# Substitutions in a minibinder against a ubiquinol-cytochrome c chaperone

The target was a ubiquinol-cytochrome c chaperone from Euryhalocaulis, possibly just one domain of the protein.

Target sequence: MAIFGLFKPRKPRPEQRLYESVLSAARNPAFYDEGGADDTVDGRFEILALHMAIAYRRLNALDEAFAQAFFDAFVKDMDVNLRELGVGDARFGKKMKHIVQSLYGRIQAYGSALGDADEEAVRAVLTRNGGDVIGAAGLDGFPRYALAADREIGAAPIEAFSSADLPWPDAAGACVKA

Its site was mostly helical, with hydrophobic side chains such as leucine, methionine and phenylalanine set among charged ones. The binder was a 74-residue minibinder with three helices.

Starting binder: MTKDEKRLKKYKKEIKEDKEEIEELKKELKEIEDDDDDDDEKADKIADRIVDLVLLIRLPPGPPTPPFKELYAQ

Here is the predicted structure of the unmutated complex.
Amino acid sequence: MAIFGLFKPRKPRPEQRLYESVLSAARNPAFYDEGGADDTVDGRFEILALHMAIAYRRLNALDEAFAQAFFDAFVKDMDVNLRELGVGDARFGKKMKHIVQSLYGRIQAYGSALGDADEEAVRAVLTRNGGDVIGAAGLDGFPRYALAADREIGAAPIEAFSSADLPWPDAAGACVKA
Amino acid sequence: MTKDEKRLKKYKKEIKEDKEEIEELKKELKEIEDDDDDDDEKADKIADRIVDLVLLIRLPPGPPTPPFKELYAQ
């Protein structure tokens, strides 16, 4: 193993590429327009969790091992960045366990609501998880955006996941005020 | 300045400030751990804050952080 890979750069693994592409989709500033998500740890986490839930749910229906690796890419991302700080891993463990459990719970809750194709169910999950950090425009528009994304990505073949080329819809309308 | 340019400037400033706070917290954590008074509760709170700052640096909508993106972009 080490001999074959020791001196060659390696391409990122498919789940790592997919995770980075989901971060990129969640980066759209439209989610943080007035009335949308607060630009805080909690607001950022909620927007990421929503995107990860959509990708995870659809990927898991196609390839459970890939979906698990995709979820684990978030954990690896945090672990890599924390290790680069030079602080011992044991000190961060409790906080990281809580964050990982929170992400998993959100993925399951959003996934259930998306599976029902029920905009009000998605809004209820968003309100419960992020009502303190999502304004009225976001509570109105984000469930609509999430269902559109779930529909588009739900039609995508496994190759869209492995190439990290998921068909996320335009986020420009996500915080459209009524 | 455009709305997008203002957002990018804001995020770059915040990332710099967050990295500076992390370095200060690392020093404080080391001082607690080197002290004979092993205050685990205070050290845990500092570690929790460091994790939150890493999340602020890594999570969108801020720009990608170079080390992780460089490692996995190729």

Every structure and binding outcome described here was computed rather than measured. Each candidate was built on the best design so far, called the reference, and compared with it.

## D48Q and R58N

After D48Q and R58N, the binder was predicted to hold the target far more loosely than the reference did. Both positions lay in binder helix 2. Q48 added a hydrogen bond to target K95. R58 had formed salt bridges with target E20 and D77, whereas the short, neutral N58 offered hydrogen bonds to D77 and N81. Salt bridges to target R91 also disappeared. Lost charge pairing was a plausible cause, although neither substitution was tested alone.

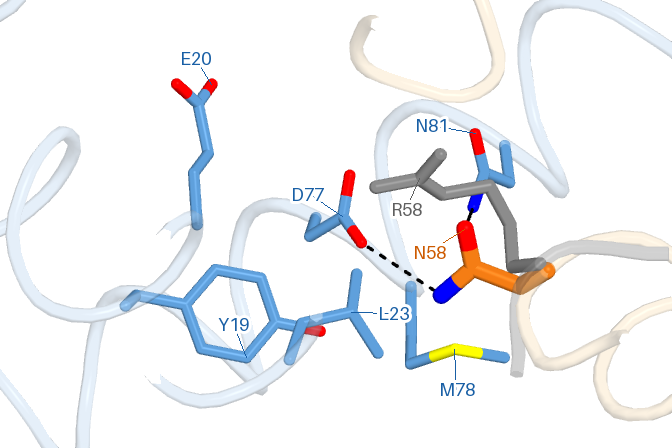
R58N near target E20, D77 and N81, with the old side chain gray, the new one orange and target residues blue. Here and below, any dashes link polar atoms that lie close in one sampled model; the description keeps to bonds found in a majority of the models.

## R7V and P64A

Introduced together, R7V and P64A had no appreciable effect on predicted binding. In helix 1, R7 had rested against target P29, while V7 found no stable partner. In the binder's loop, P64 had leaned on target R27, while A64 only grazed S24. Both original contacts appeared dispensable, and the reference was retained.

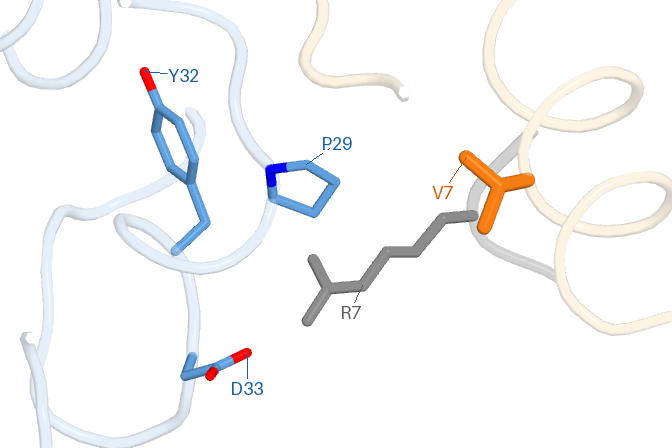
R7V with target P29, Y32 and D33.

## I50L and L56R

With I50L and L56R in helix 2, the complex was expected to form much less readily. L50 kept the contact with target F92 and added L85. R56 still touched target V41 and kept its backbone hydrogen bond to R44, but no longer packed against that arginine. A positive charge beside R44 may have been unfavorable, though the reshaped side chain at position 50 could also have contributed.

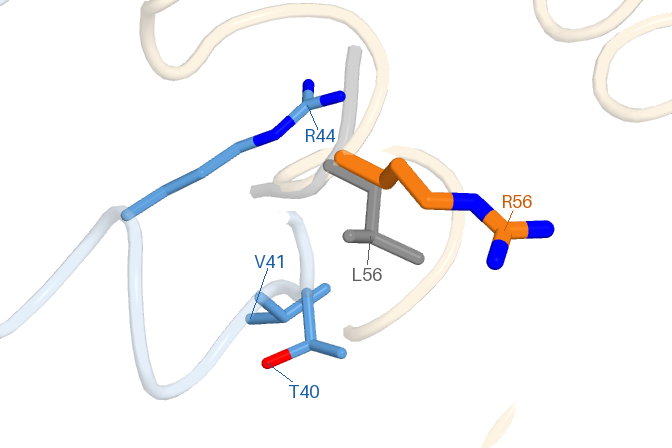
L56R with target T40, V41 and R44.

## V54P

The V54P change seemed to hurt predicted binding badly. V54 had packed against target N81 and L82, and with proline there the binder could not be placed reliably. Proline lacks the amide hydrogen needed for helical hydrogen bonding, so it probably distorted helix 2.

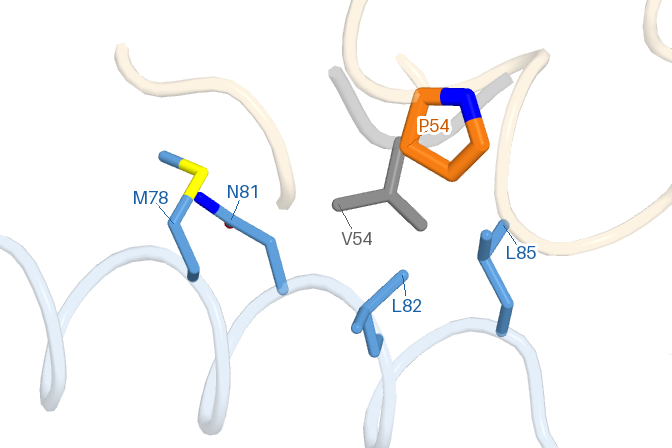
V54P with target M78, N81, L82 and L85.

## L29H and P63T

After L29H and P63T, the modelled grip on the target was much looser. L29, in helix 1, had only skimmed target V87 and R91, whereas H29 lay against F92. In the loop, T63 replaced a glancing contact with hydrogen bonds to target R27. Binder V54 lost touch with target L82, but the contacts did not clearly explain so large a decline.

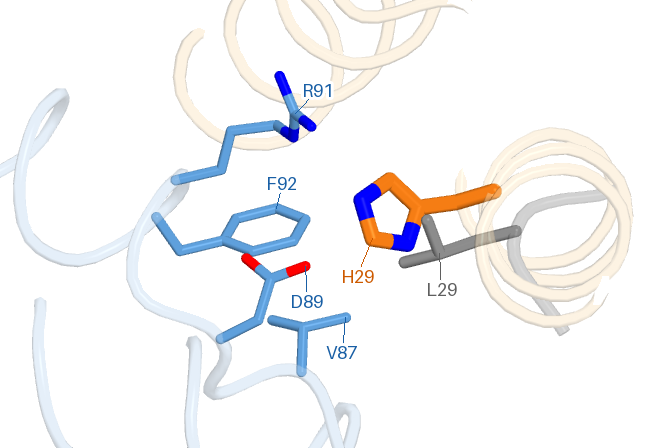
L29H with target V87, D89, R91 and F92.

## P60L

P60L improved predicted binding, and this candidate became the reference. At the start of the binder's loop, P60 had packed against target L23, A26 and R27. L60 instead made a backbone hydrogen bond to R27. Elsewhere, binder L56 reached target T40, and binder F68 moved toward N81 and L85. Removing the proline ring may have let the backbone settle more favorably, since the leucine side chain showed no packing of its own.

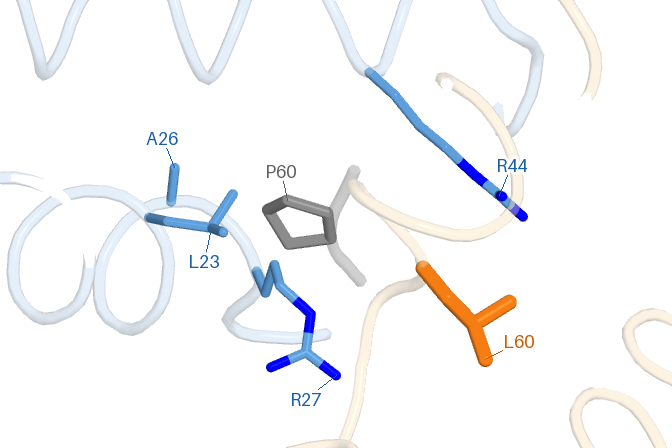
P60L with target L23, A26, R27 and R44.

## I15F and P64D

With I15F and P64D, the complex was predicted to form about as readily as before. Position 15, in helix 1, had no lasting target contact with either side chain. Loop position 64 traded a faint contact with target R27 for another with S24. Such marginal involvement probably explained the tolerance, and neither substitution was kept.

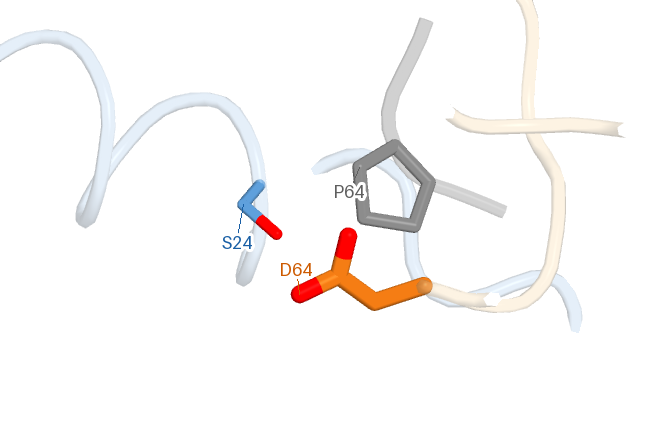
P64D near target S24, with the old binder laid onto the new pose.

## E33L and L59Q

The E33L and L59Q changes appeared to hurt predicted binding severely. E33, in helix 1, had formed a salt bridge with target R91. L59, at the end of helix 2, had packed against target R44 and L48. The candidate had no dependable bound arrangement. It had both lost a charge partner and put a polar amide at a hydrophobic contact, and either could have been responsible.

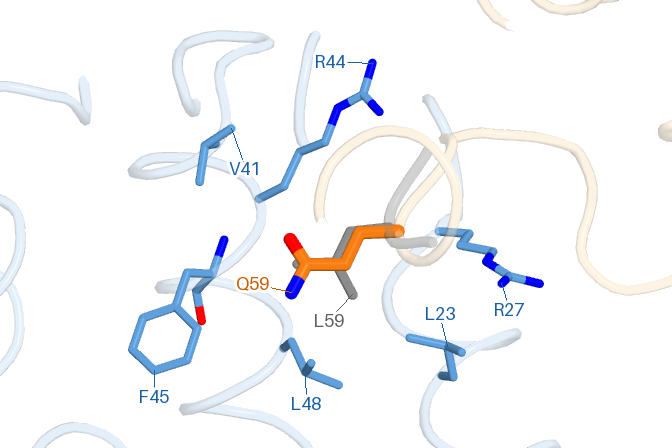
L59Q with target L23, R44, F45 and L48.

## L59F

After L59F, the binder was computed to hold on more loosely. The ring retained leucine's contacts with target R44 and L48 and extended to L23 and M78. However, binder V54 lost target M78, and binder L55 lost F74. The larger side chain may have displaced its neighbors, so extra contacts at one position did not mean a better fit.

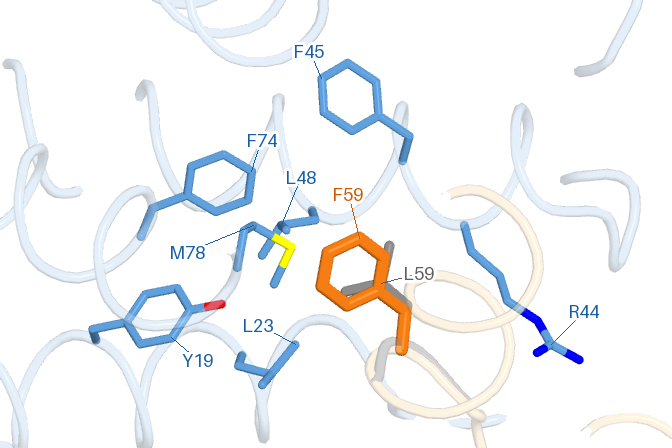
L59F with target L23, R44, L48 and M78.

## A43G

A43G left predicted binding essentially unchanged and was not kept. A43, in helix 2, had packed against target R91, which glycine scarcely reached. The methyl group apparently contributed little.

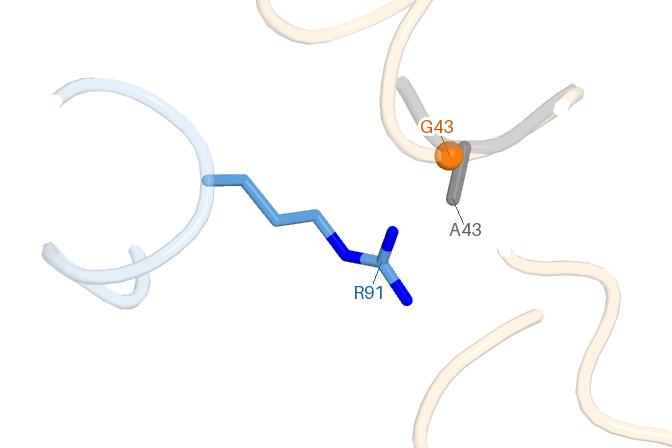
A43G with target R91.

## K26M

With K26M, the complex was expected to form about as readily, so the reference stayed. In helix 1, methionine preserved lysine's packing against target V87 but lost the hydrogen bond to the L85 backbone. That bond seemed unnecessary, at least while a long side chain still covered V87.

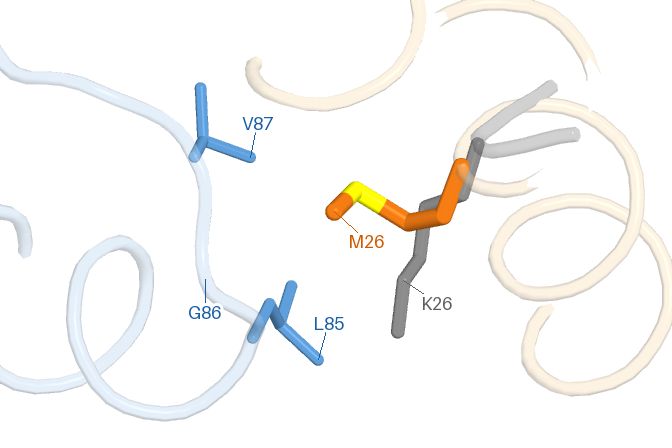
K26M with target L85, G86 and V87.

## L59H

The L59H change seemed to hurt greatly in the prediction. Histidine touched target L23 and L48 but gave up leucine's packing against R44. Burying a polar ring among hydrophobic groups was probably costly. Together with the phenylalanine and glutamine candidates, this suggested that position 59 needed both leucine's shape and its nonpolar character.

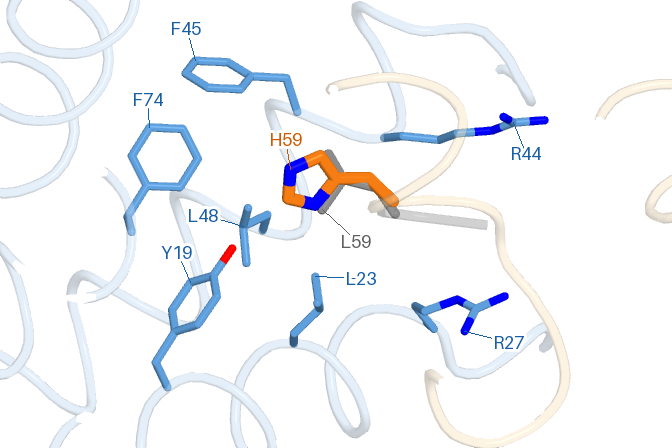
L59H with target L23, R44, F45 and L48.

## R58W

After R58W, the predicted hold on the target was looser. Tryptophan spread across target F74, D77, M78 and N81, with a hydrogen bond to D77 and a backbone hydrogen bond to R27. Like asparagine earlier, it could not reproduce arginine's salt bridges with target E20 and D77. This acidic patch appeared to prefer a positive charge to a broad aromatic surface.

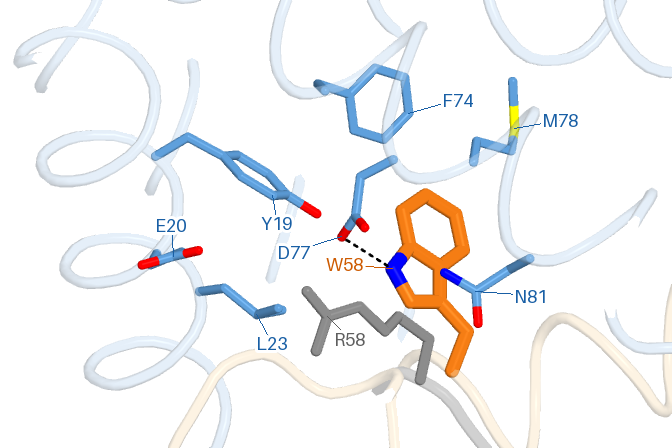
R58W with target E20, F74, D77, M78 and N81.

## L29K

L29K had no clear effect on modelled binding and was not kept. Where leucine had brushed target V87 and R91, lysine packed against F92 and formed a salt bridge with D89. It also approached the positive R91, which may have offset the gain. Binder V54 lost target L82 here too, so that loss alone was unlikely to explain the L29H and P63T result.

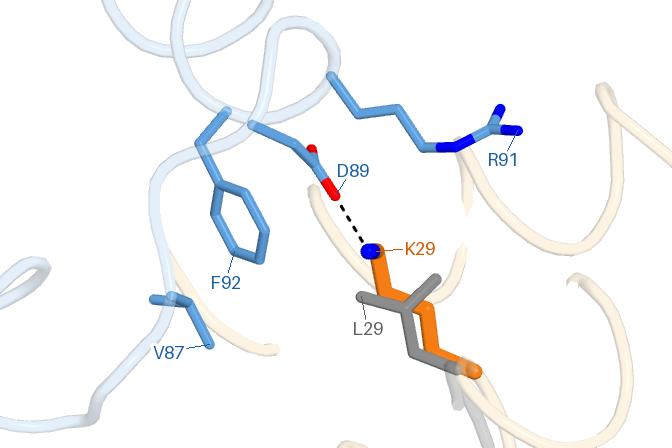
L29K with target V87, D89, R91 and F92.

## A47L and V51E

With A47L and V51E, the complex was predicted to form far less readily. In helix 2, L47 kept alanine's contacts with target R91 and F92 and added K95. V51 had nestled against target L82, F92 and K95, whereas E51 made only weak contacts, including M78, L82 and M96. A carboxylate probably suited these nonpolar surroundings poorly, but crowding by L47 could not be excluded.

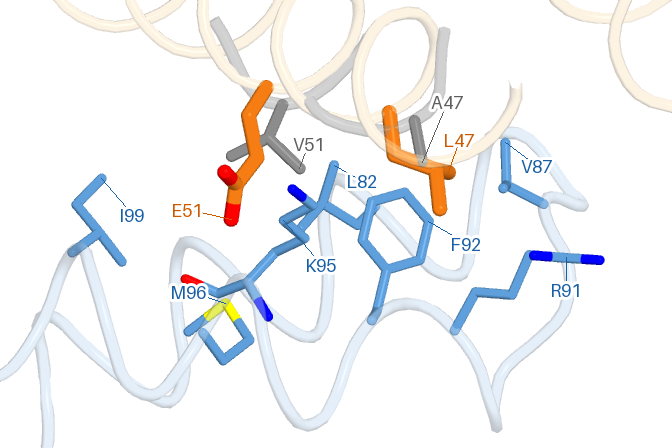
V51E and A47L with target L82, R91, F92, K95 and M96.

## L56A and P64D

The L56A and P64D changes seemed to help predicted binding, and both entered the new reference. A56 gave up packing against target T40 and R44 but kept the V41 contact and the backbone hydrogen bond to R44. D64 again only grazed target S24. Binder L59 gained target F45, and binder R58 gained a backbone hydrogen bond to R27, despite their like charges.

A smaller residue at 56 may have let the end of helix 2 seat better, consistent with the earlier result for the bulky arginine. P64D had made little difference alongside I15F, which pointed toward L56A without isolating it.

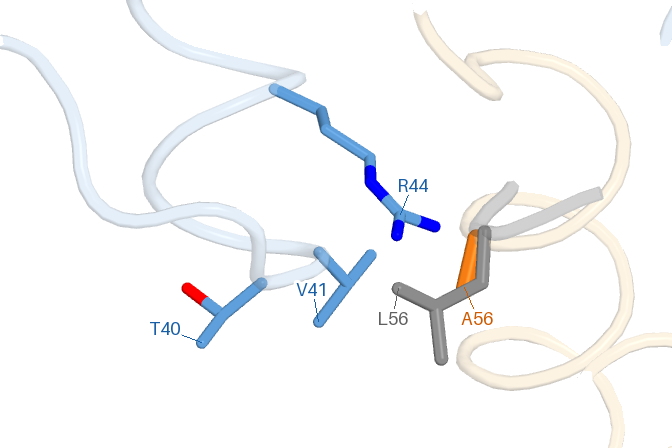
L56A with target T40, V41 and R44.

## P61M

After P61M, the binder was expected to hold the target more loosely. In the loop, P61 had packed against target Y32, D39 and R44. M61 lost that packing and made a backbone hydrogen bond to R27. Meanwhile, binder A56 lost its hydrogen bond to target R44, and G62 its bond to R27. This proline probably both filled a niche and held the loop in shape.

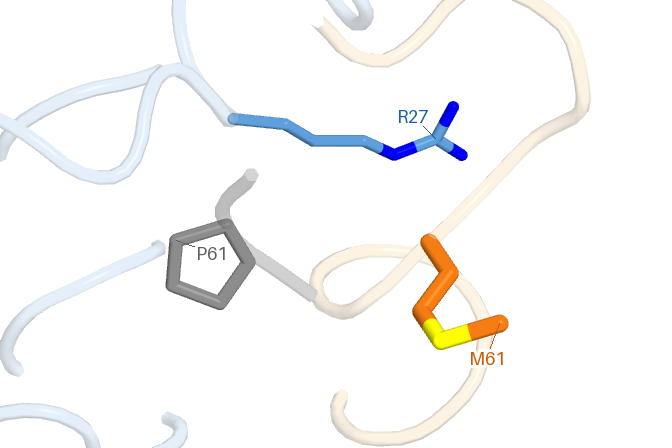
P61M near target R27, with the old binder laid onto the new pose.

## A43G and P61V

Together, A43G and P61V impaired predicted binding. G43 again scarcely reached target R91. Like methionine, V61 exchanged proline's packing for a backbone hydrogen bond to target R27, and binder A56, L60 and G62 lost their backbone hydrogen bonds to the target. Since A43G alone had been neutral in an earlier reference, losing the proline was the likelier cause.

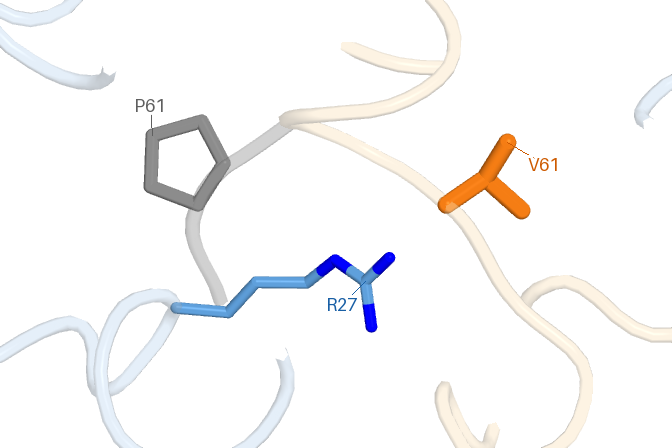
P61V near target R27, with the old binder laid onto the new pose.

## The final design

The best design carried L56A, P60L and P64D. It was predicted to bind better than the starting binder, with a confidently modelled interface.

Final binder: MTKDEKRLKKYKKEIKEDKEEIEELKKELKEIEDDDDDDDEKADKIADRIVDLVLAIRLLPGPDTPPFKELYAQ

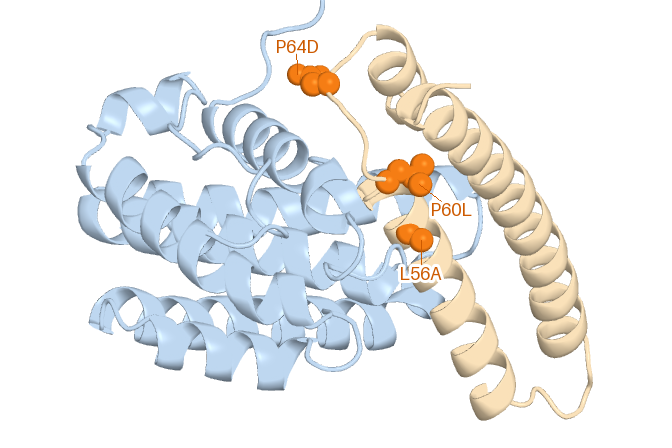
The whole final complex, with the target pale blue, the binder pale orange and side chains that differ from the start as orange spheres.

## What the target wants from a binder

The predictions favored an intact helix 2 presenting modestly sized nonpolar side chains: V51 against target L82 and F92, V54 against M78 and L82, and L59 against R44, F45 and L48. They favored arginine at binder position 58 for target E20 and D77. Acidic binder residues also faced target R44, R91 and K95, though their individual contributions were not established.

Around the turn into the loop, the favored binder had alanine at 56, leucine in place of proline at 60, and proline at 61 against target Y32, D39 and R44, with backbone hydrogen bonds to target R27 and R44. Binder positions 7, 15, 26, 43 and 64 tolerated the changes tried.

The predictions argued against proline at 54, a neutral residue at 58, rings or polar groups at 59, and replacing P61. Evidence from paired substitutions also cautioned against charge at 51 or 56. Overall, they favored matching shape and charge over simply adding contacts.